Fitting a helical minibinder to a DUF2185 protein

The site on this DUF2185 domain-containing protein from Bacillota posed a problem of mixed chemistry. Its strands offered aliphatic and aromatic side chains for burial, but these lay among charged groups and acidic loops that are costly to strip of water. A 69-residue binder with two helices had to accommodate both kinds of surface.

Target sequence: MFKRNTRKKLNYTRDGFIKLDVRHLIDWDEPTGDGCIVSDMITKEGWKVGYMFRDEPNPDYPDSGWRFLKGDESNEYMSHASNHHVFKLNTVCNYDQDIIPYLTAPVGTHLIRTENDLFIVDDEQSGIVMSLQDR

Starting binder sequence: DDEELRYMLYLVIALIQMMIDNLRRQIRRYRRRGERRKRREAEERLRILEEILEFLERFQRERFRGRRR

The predicted pose of the binder on its target:
Amino acid sequence: MFKRNTRKKLNYTRDGFIKLDVRHLIDWDEPTGDGCIVSDMITKEGWKVGYMFRDEPNPDYPDSGWRFLKGDESNEYMSHASNHHVFKLNTVCNYDQDIIPYLTAPVGTHLIRTENDLFIVDDEQSGIVMSLQDR
Amino acid sequence: DDEELRYMLYLVIALIQMMIDNLRRQIRRYRRRGERRKRREAEERLRILEEILEFLERFQRERFRGRRR
Repeated sequence: MFKRNTRKKLNYTRDGFIKLDVRHLIDWDEPTGDGCIVSDMITKEGWKVGYMFRDEPNPDYPDSGWRFLKGDESNEYMSHASNHHVFKLNTVCNYDQDIIPYLTAPVGTHLIRTENDLFIVDDEQSGIVMSLQDR
Repeated sequence: DDEELRYMLYLVIALIQMMIDNLRRQIRRYRRRGERRKRREAEERLRILEEILEFLERFQRERFRGRRR
């Protein structure tokens, strides 16, 4: 089940991002940096993170390795770089605080949101996979 | 210039990794469901993306390796 910040009239930045009063929610001091990549479905359309995973941090950019998706982005949507943007982890936490307990998970972790707003390990053998194409 | 290239490589490499991850999930699902045609089509796309990713990662290393010296 995908969840969205709705019912309130949202304010937007010039670039179309949902405007936040960003608060300091996490301390991130890993040497690779605090950058992450986020689907515009979250930061522009107001969906909560439905799928998140941690890749190997890119050595040539300040990168935490974290990637955040709504979880049902089409292949076409994902293929356009302009549908995704780089953020600091703390900023993404302001968009969706439910991710915070998971941010220290090791590289290679893949997590999917459940009905009770907890994330579980994406285990394709268990059938808990949220396929973008085959749900 | 180099900053723009760093940003775009970072973003594009990460996007291809995301697409690969999604395809791998689809392939496993198609395999469980016995959808052979869809599985083979997804495997073909996966091979192409893996080749592109390998090229871009090599390009990034070769382009920015000199900055360590």

All structures and outcomes were computed rather than measured, with a model's rating of the interface standing in for binding.

The binder's first helix lay along the site, and its second touched the target loop around D60. Every edit was made in the binder, and each variant was compared with the parent sequence, meaning the best design up to that point.

1. R6K changed a first-helix arginine that hydrogen-bonded to the backbone of target D60 and rested on Y61. The variant ranked about level with the parent sequence and was not kept. Lysine only grazed those residues, which suggested that the arginine's hydrogen bond contributed little.

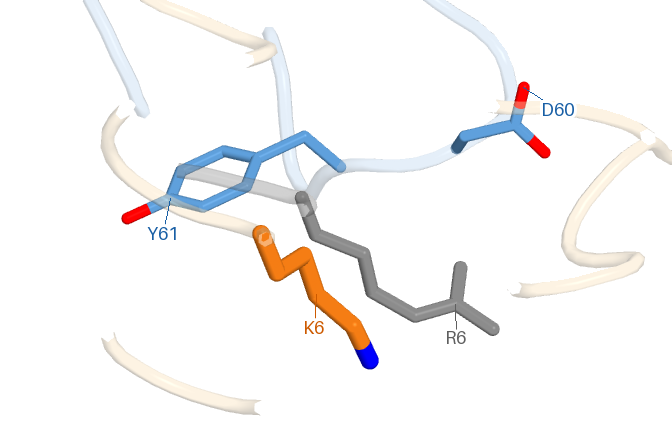
R6K beside target D60 and Y61, with the old side chain gray, the new one orange and target residues blue, as in all close-ups. Throughout, dashed lines are the polar contacts of just the one model drawn; a bond that most other predictions lack is treated as absent in the text.

2. A14Q enlarged a first-helix alanine lying against target I37 and R67. The variant was predicted to bind worse. Glutamine retained both neighbors and added a hydrogen bond to R67, but that bond may not have repaid the cost of fitting a larger, polar group against the isoleucine.

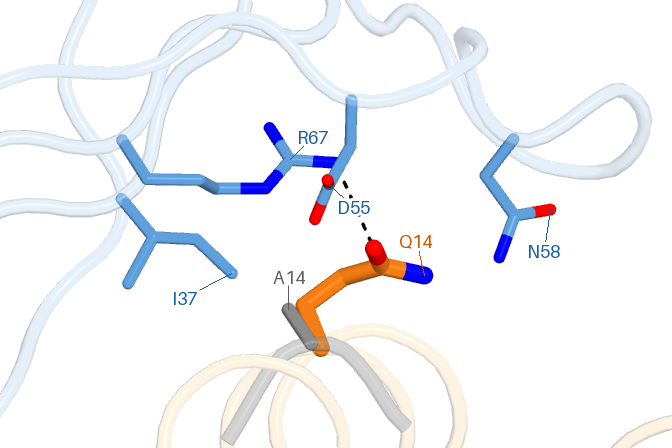
A14Q with target I37, D55, N58 and R67.

3. R6H, D21I and R32K were combined along the first helix. R6 bonded to the target's D60 backbone, D21 lightly brushed target Y51, F53 and H110, and R32 grazed target E124. The variant underperformed in silico. Histidine bonded to D60, isoleucine settled against all of the aspartate's neighbors, and lysine had no lasting partner. The binder also shifted, losing the hydrogen bond from its Y10 to target D63. No single edit could be blamed.

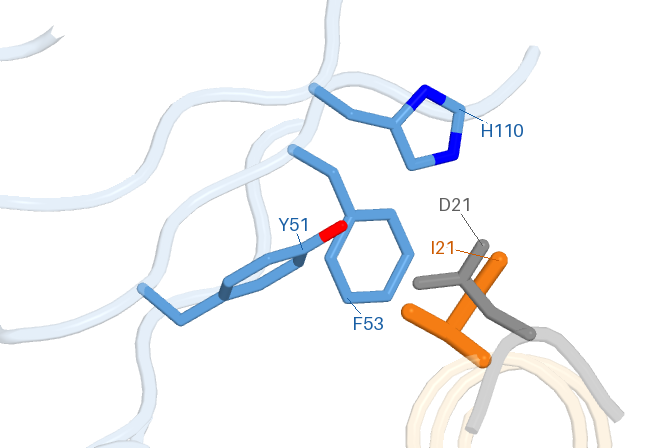
D21I with target Y51, F53 and H110.

4. M19Q replaced a first-helix methionine that leaned on M78 and S79 in a target helix. The variant was predicted to bind better and became the parent sequence. Glutamine touched only M78, but the binder moved: its Y10 bonded to the backbone of target C36, its M18 reached target L69, and its D21 met target F53. The gain plausibly came from this reseating, with a polar amide tolerated at the edge of the interface.

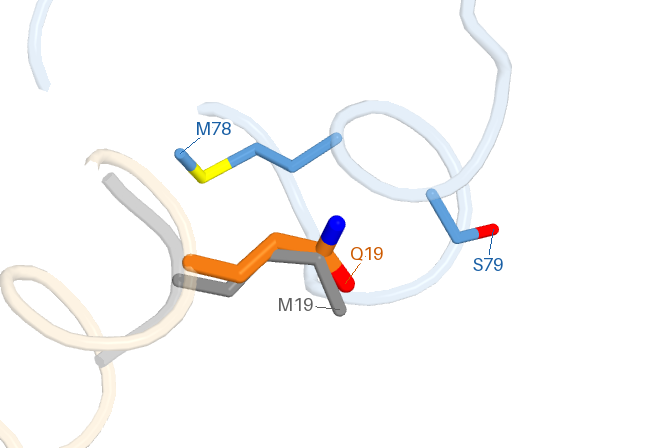
M19Q with target M78 and S79.

5. M18Y, Q19S and R65W were made together. M18 nestled among target I37, F53, R67 and L69, Q19 touched target M78, and R65, on the second helix, lay against target P59 and formed a salt bridge with D60. The variant was inferior by the score. Tyrosine contacted F53, L69 and M78 but not I37 or R67, serine lost steady contact, and tryptophan only skimmed D60. A rigid ring may have fitted the hollow less well than flexible methionine, although that edit was not isolated.

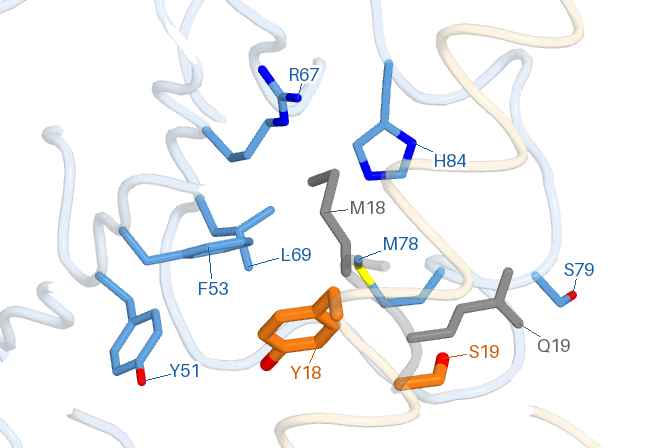
M18Y and Q19S with target Y51, F53, R67, L69, M78, S79 and H84.

6. R45W altered a second-helix arginine that had only a glancing contact with target N75. The variant ranked worse. Tryptophan found no stable partner, and binder R65 lost its salt bridge to target D60. The contacts at position 45 did not explain the decline.

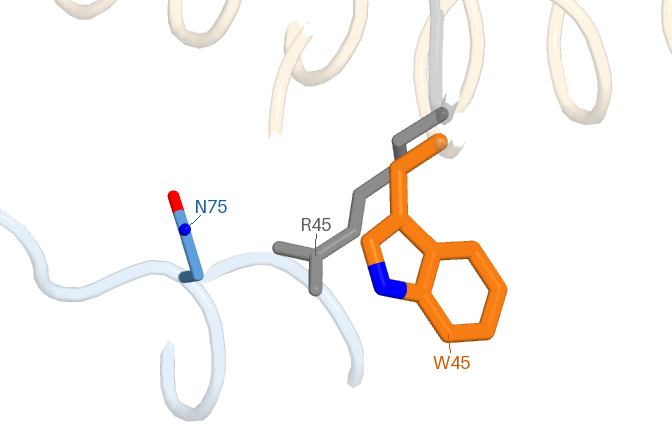
R45W near target N75.

7. R65V replaced the arginine that lay on target P59 and paired with D60. Predicted binding was essentially unchanged, and the parent sequence stood. Valine made no steady contact, so the salt bridge appeared dispensable, as exposed ion pairs often are when water competes for both charges.

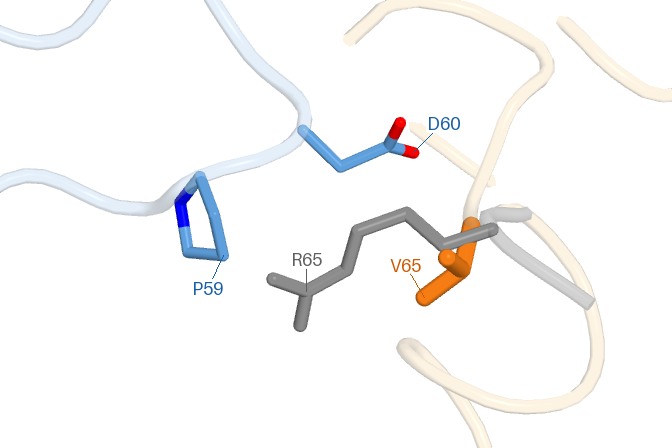
R65V near target P59 and D60.

8. R6Q changed an arginine that, in this parent sequence, only brushed target D60 and Y61. By the model, the variant was less likely to bind. Glutamine bonded to the D60 backbone and rested on Y61, but binder Y10 lost its bond to target C36, and binder D21 its bonds to target Y51 and Q125. The local gain may have come at the expense of fit farther along the helix.

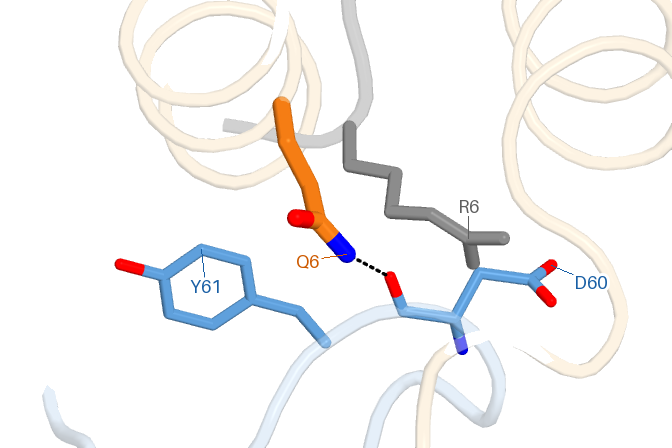
R6Q beside target D60 and Y61.

9. N22I replaced a first-helix asparagine that hydrogen-bonded to target N75 and touched M78. The variant was predicted to bind worse. Isoleucine lay against target M130 and L132 instead, while binder M18 lost target I37. The branched side chain may have gained peripheral packing while unsettling the center.

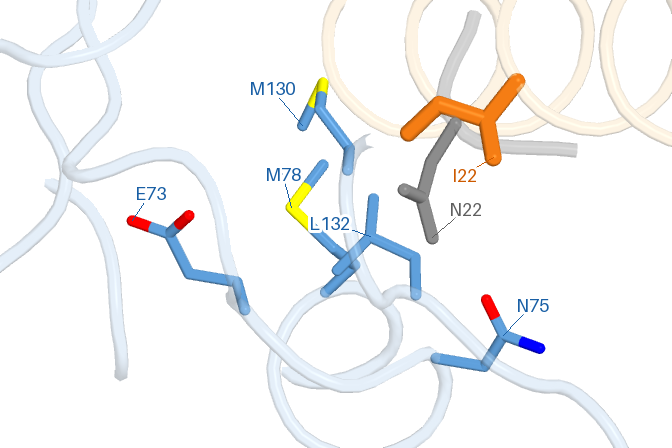
N22I with target E73, N75, M78, M130 and L132.

10. Q26K exchanged a first-helix glutamine that hydrogen-bonded to target N75. The variant underperformed in silico. Lysine scarcely reached N75, and binder D21 came close to the like charge of target D55. An amide, able to both donate and accept hydrogen bonds, probably suited the asparagine better.

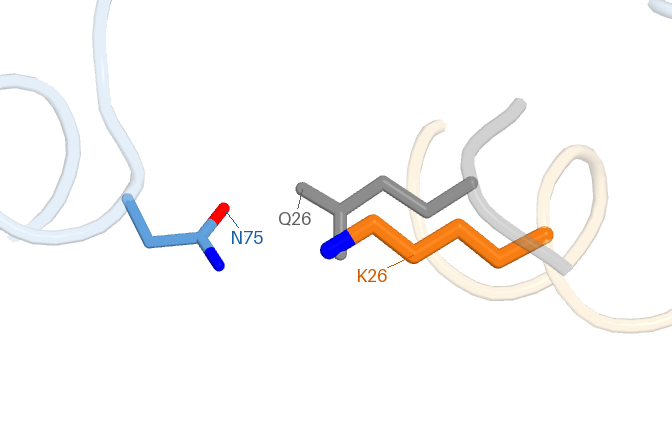
Q26K beside target N75.

11. R6L, I13N and F64Y were combined. On the first helix, R6 grazed target D60 and Y61, and I13 grazed target N58; on the second, F64 rested on target D60. The variant was comparable by the score and was not adopted. Leucine and tyrosine made only faint contacts, asparagine made no steady one, and binder Q60 lost its bond to target N58. This margin of the interface seemed forgiving, unless opposing effects cancelled.

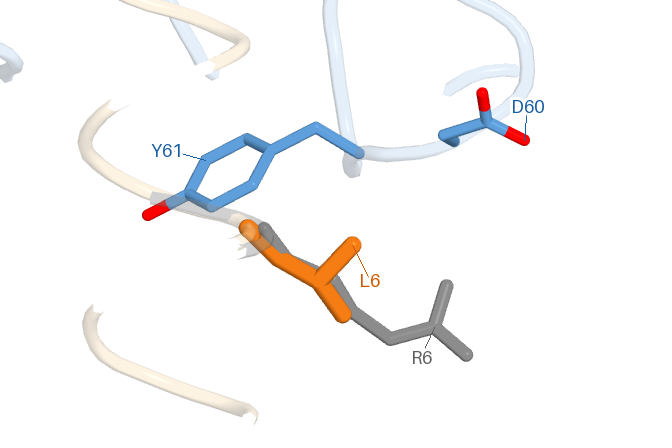
R6L beside target D60 and Y61.

12. R32Y changed a first-helix arginine with no persistent target contact. The variant ranked about the same, leaving the parent sequence in place. Tyrosine was equally unengaged, consistent with a position outside the working interface.

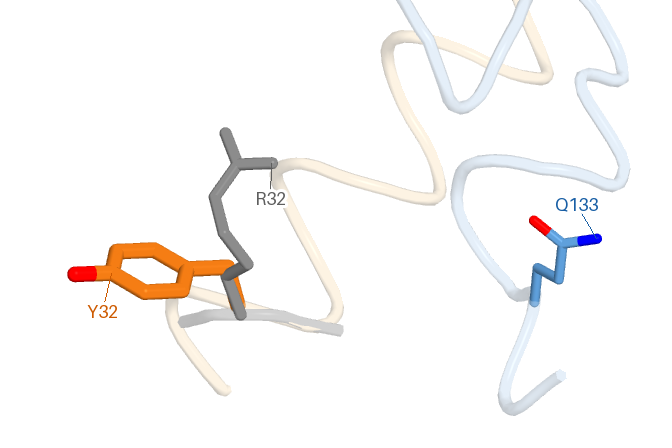
R32Y near target Q133.

13. R6Y, M18D and R28K were introduced together. R6 skimmed target D60 and Y61, and M18 sat among target I37, F53, R67 and L69. R28, farther along the first helix, formed salt bridges with target D122 and E124 and bonded to Q125. The variant was predicted to bind far worse, and the model could not place it reliably. Burying a carboxylate in a largely nonpolar hollow was the likeliest cause, though M18D was not tested alone.

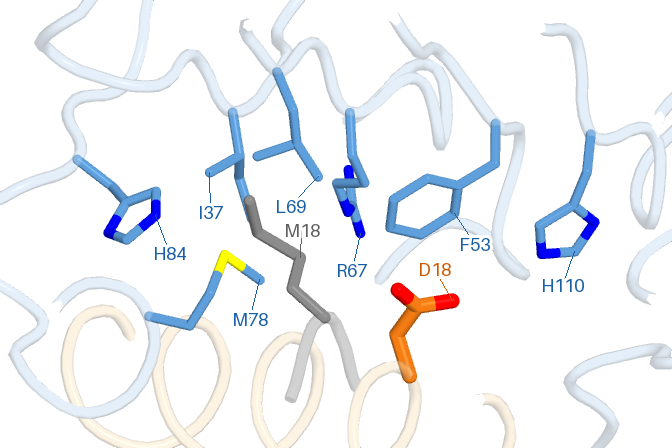
M18D with target I37, F53, R67, L69, M78, H84 and H110.

14. R6E reversed the charge of the arginine that lightly touched target D60 and Y61. The variant ranked worse. Glutamate lay on Y61, while binder D21 lost its contacts with target Y51 and F53. Repulsion from the acidic loop may have contributed, but neutral glutamine had also fared poorly, and both variants disturbed contacts farther along the helix.

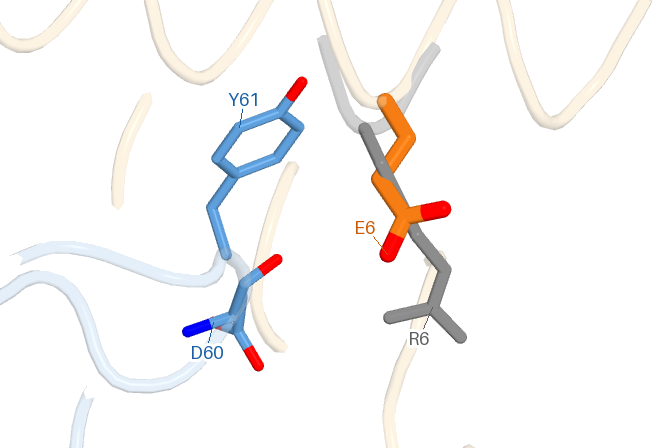
R6E beside target D60 and Y61.

15. R6K, A14D and F64M were combined. R6 brushed target D60 and Y61, A14 lay against target I37 and R67, and F64 rested on target D60. The variant was far inferior by the score, and no dependable binding arrangement emerged. R6K had been harmless in the starting design and glutamine at position 14 unfavorable, so suspicion fell on an aspartate pressed against I37, despite the nearby R67. A role for F64M could not be excluded.

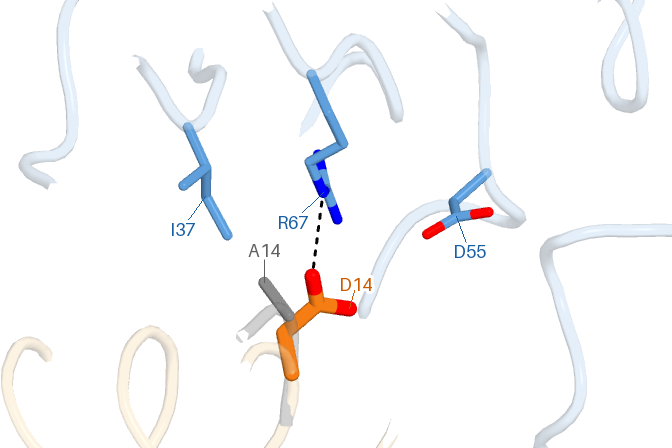
A14D with target I37, D55 and R67.

16. L15F, Q19M and Q60M were made together. First-helix L15 lay against target A81 and H84, Q19 touched target M78, and second-helix Q60 bonded to target N58 and contacted D60. By the model, the variant was far less likely to bind, and its position on the target was uncertain. Methionine 19 had been accommodated in the starting design, and the N58 bond had been lost without penalty in variant 11. Crowding by phenylalanine was therefore a reasonable but unproven explanation.

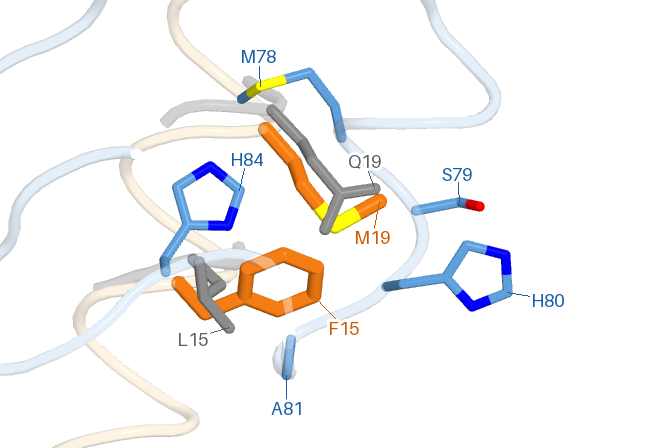
L15F and Q19M with target M78, S79, H80, A81 and H84.

17. L11F enlarged a first-helix leucine that rested on target I37. The variant outperformed the parent sequence in silico and replaced it, carrying M19Q along. Phenylalanine kept I37 and extended to target A81, H84, H85 and V86. Its broad ring apparently covered surface that leucine had left open, without bringing a polar group into the interface.

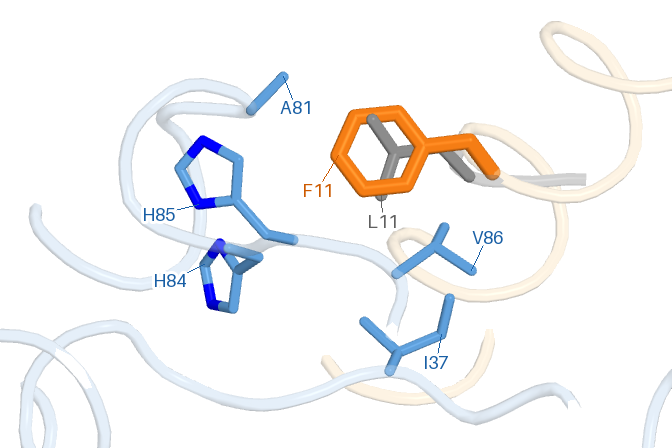
L11F with target I37, A81, H84, H85 and V86.

18. D21A, N22M and R28H removed a set of polar side chains from the first helix. D21 hydrogen-bonded to target Y51, H110 and Q125 and touched F53, N22 bonded to target N75, and R28 paired with target D122 and E124. The variant was predicted to bind better, and all three edits entered the parent sequence. Alanine sat against F53, histidine rested on E124, and methionine stretched across target L69, G71, D72, E73 and M78. Binder Q17 also gained a bond to target R67, and binder R25 one to the target's G71 backbone. Unbranched methionine may have reached a surface that isoleucine had missed, and alanine may have spared the cost of desolvating a charge, but the credit could not be divided.

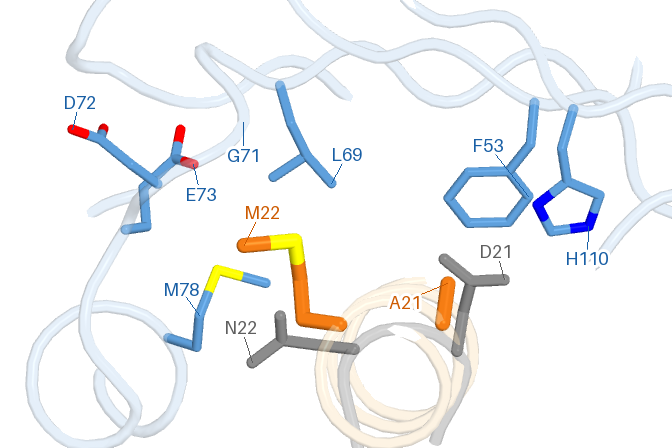
D21A and N22M with target F53, L69, G71, D72, E73, M78 and H110.

19. E3D, Y10F and E57K were combined. Neither first-helix E3 nor second-helix E57 steadily touched the target, whereas Y10 lay among target I37, N58, Y61, D63 and V86 and bonded to D63 and the C36 backbone. The variant ranked on a par with the parent sequence and was not retained. The new residues at 3 and 57 stayed unengaged, and phenylalanine preserved the packing without the hydrogen bonds. The ring therefore seemed to matter more than its hydroxyl.

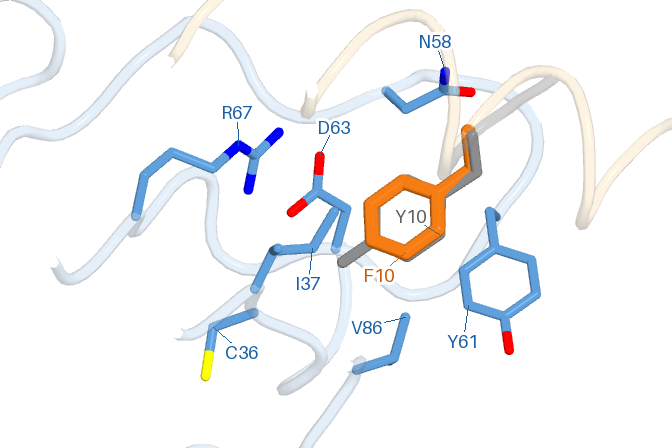
Y10F with target C36, I37, N58, Y61, D63, R67 and V86.

The best design overall was variant 18, which carried L11F, M19Q, D21A, N22M and R28H. It ranked far better than the starting design, and its interface was predicted with confidence.

Final binder sequence: DDEELRYMLYFVIALIQMQIAMLRRQIHRYRRRGERRKRREAEERLRILEEILEFLERFQRERFRGRRR

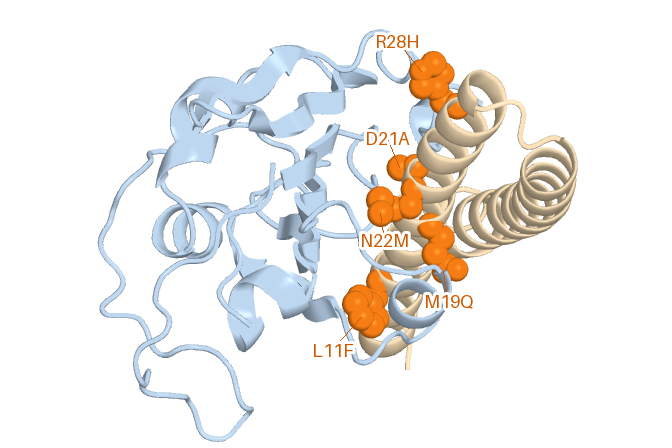
The final complex, with the target pale blue, the binder pale orange and side chains that differ from the start as orange spheres.

For this target, the predictions favored a continuous, mostly nonpolar face on the binder's first helix. Aromatic rings at binder positions 10 and 11 covered target I37 and V86. Alanine suited position 14, against target I37 and R67, leucine served at 15, against target A81 and H84, and flexible methionine at 18 filled the space beside target F53 and L69. Alanine at 21 and methionine at 22, favored as a set with histidine at 28, extended this face toward target M78. Along its border, glutamine was preferred at 19 and at 26, where it bonded to target N75.

The predictions argued against a larger polar residue at binder position 14, a branched one at 22, and glutamine or glutamate at 6. Less certainly, because the edits came in groups, they disfavored aspartate at 14 or 18 and aromatic bulk at 15 or 18. Peripheral salt bridges and added hydrogen bonds were poor guides to predicted binding, which appeared to depend more on how closely the central side chains matched the target's shape.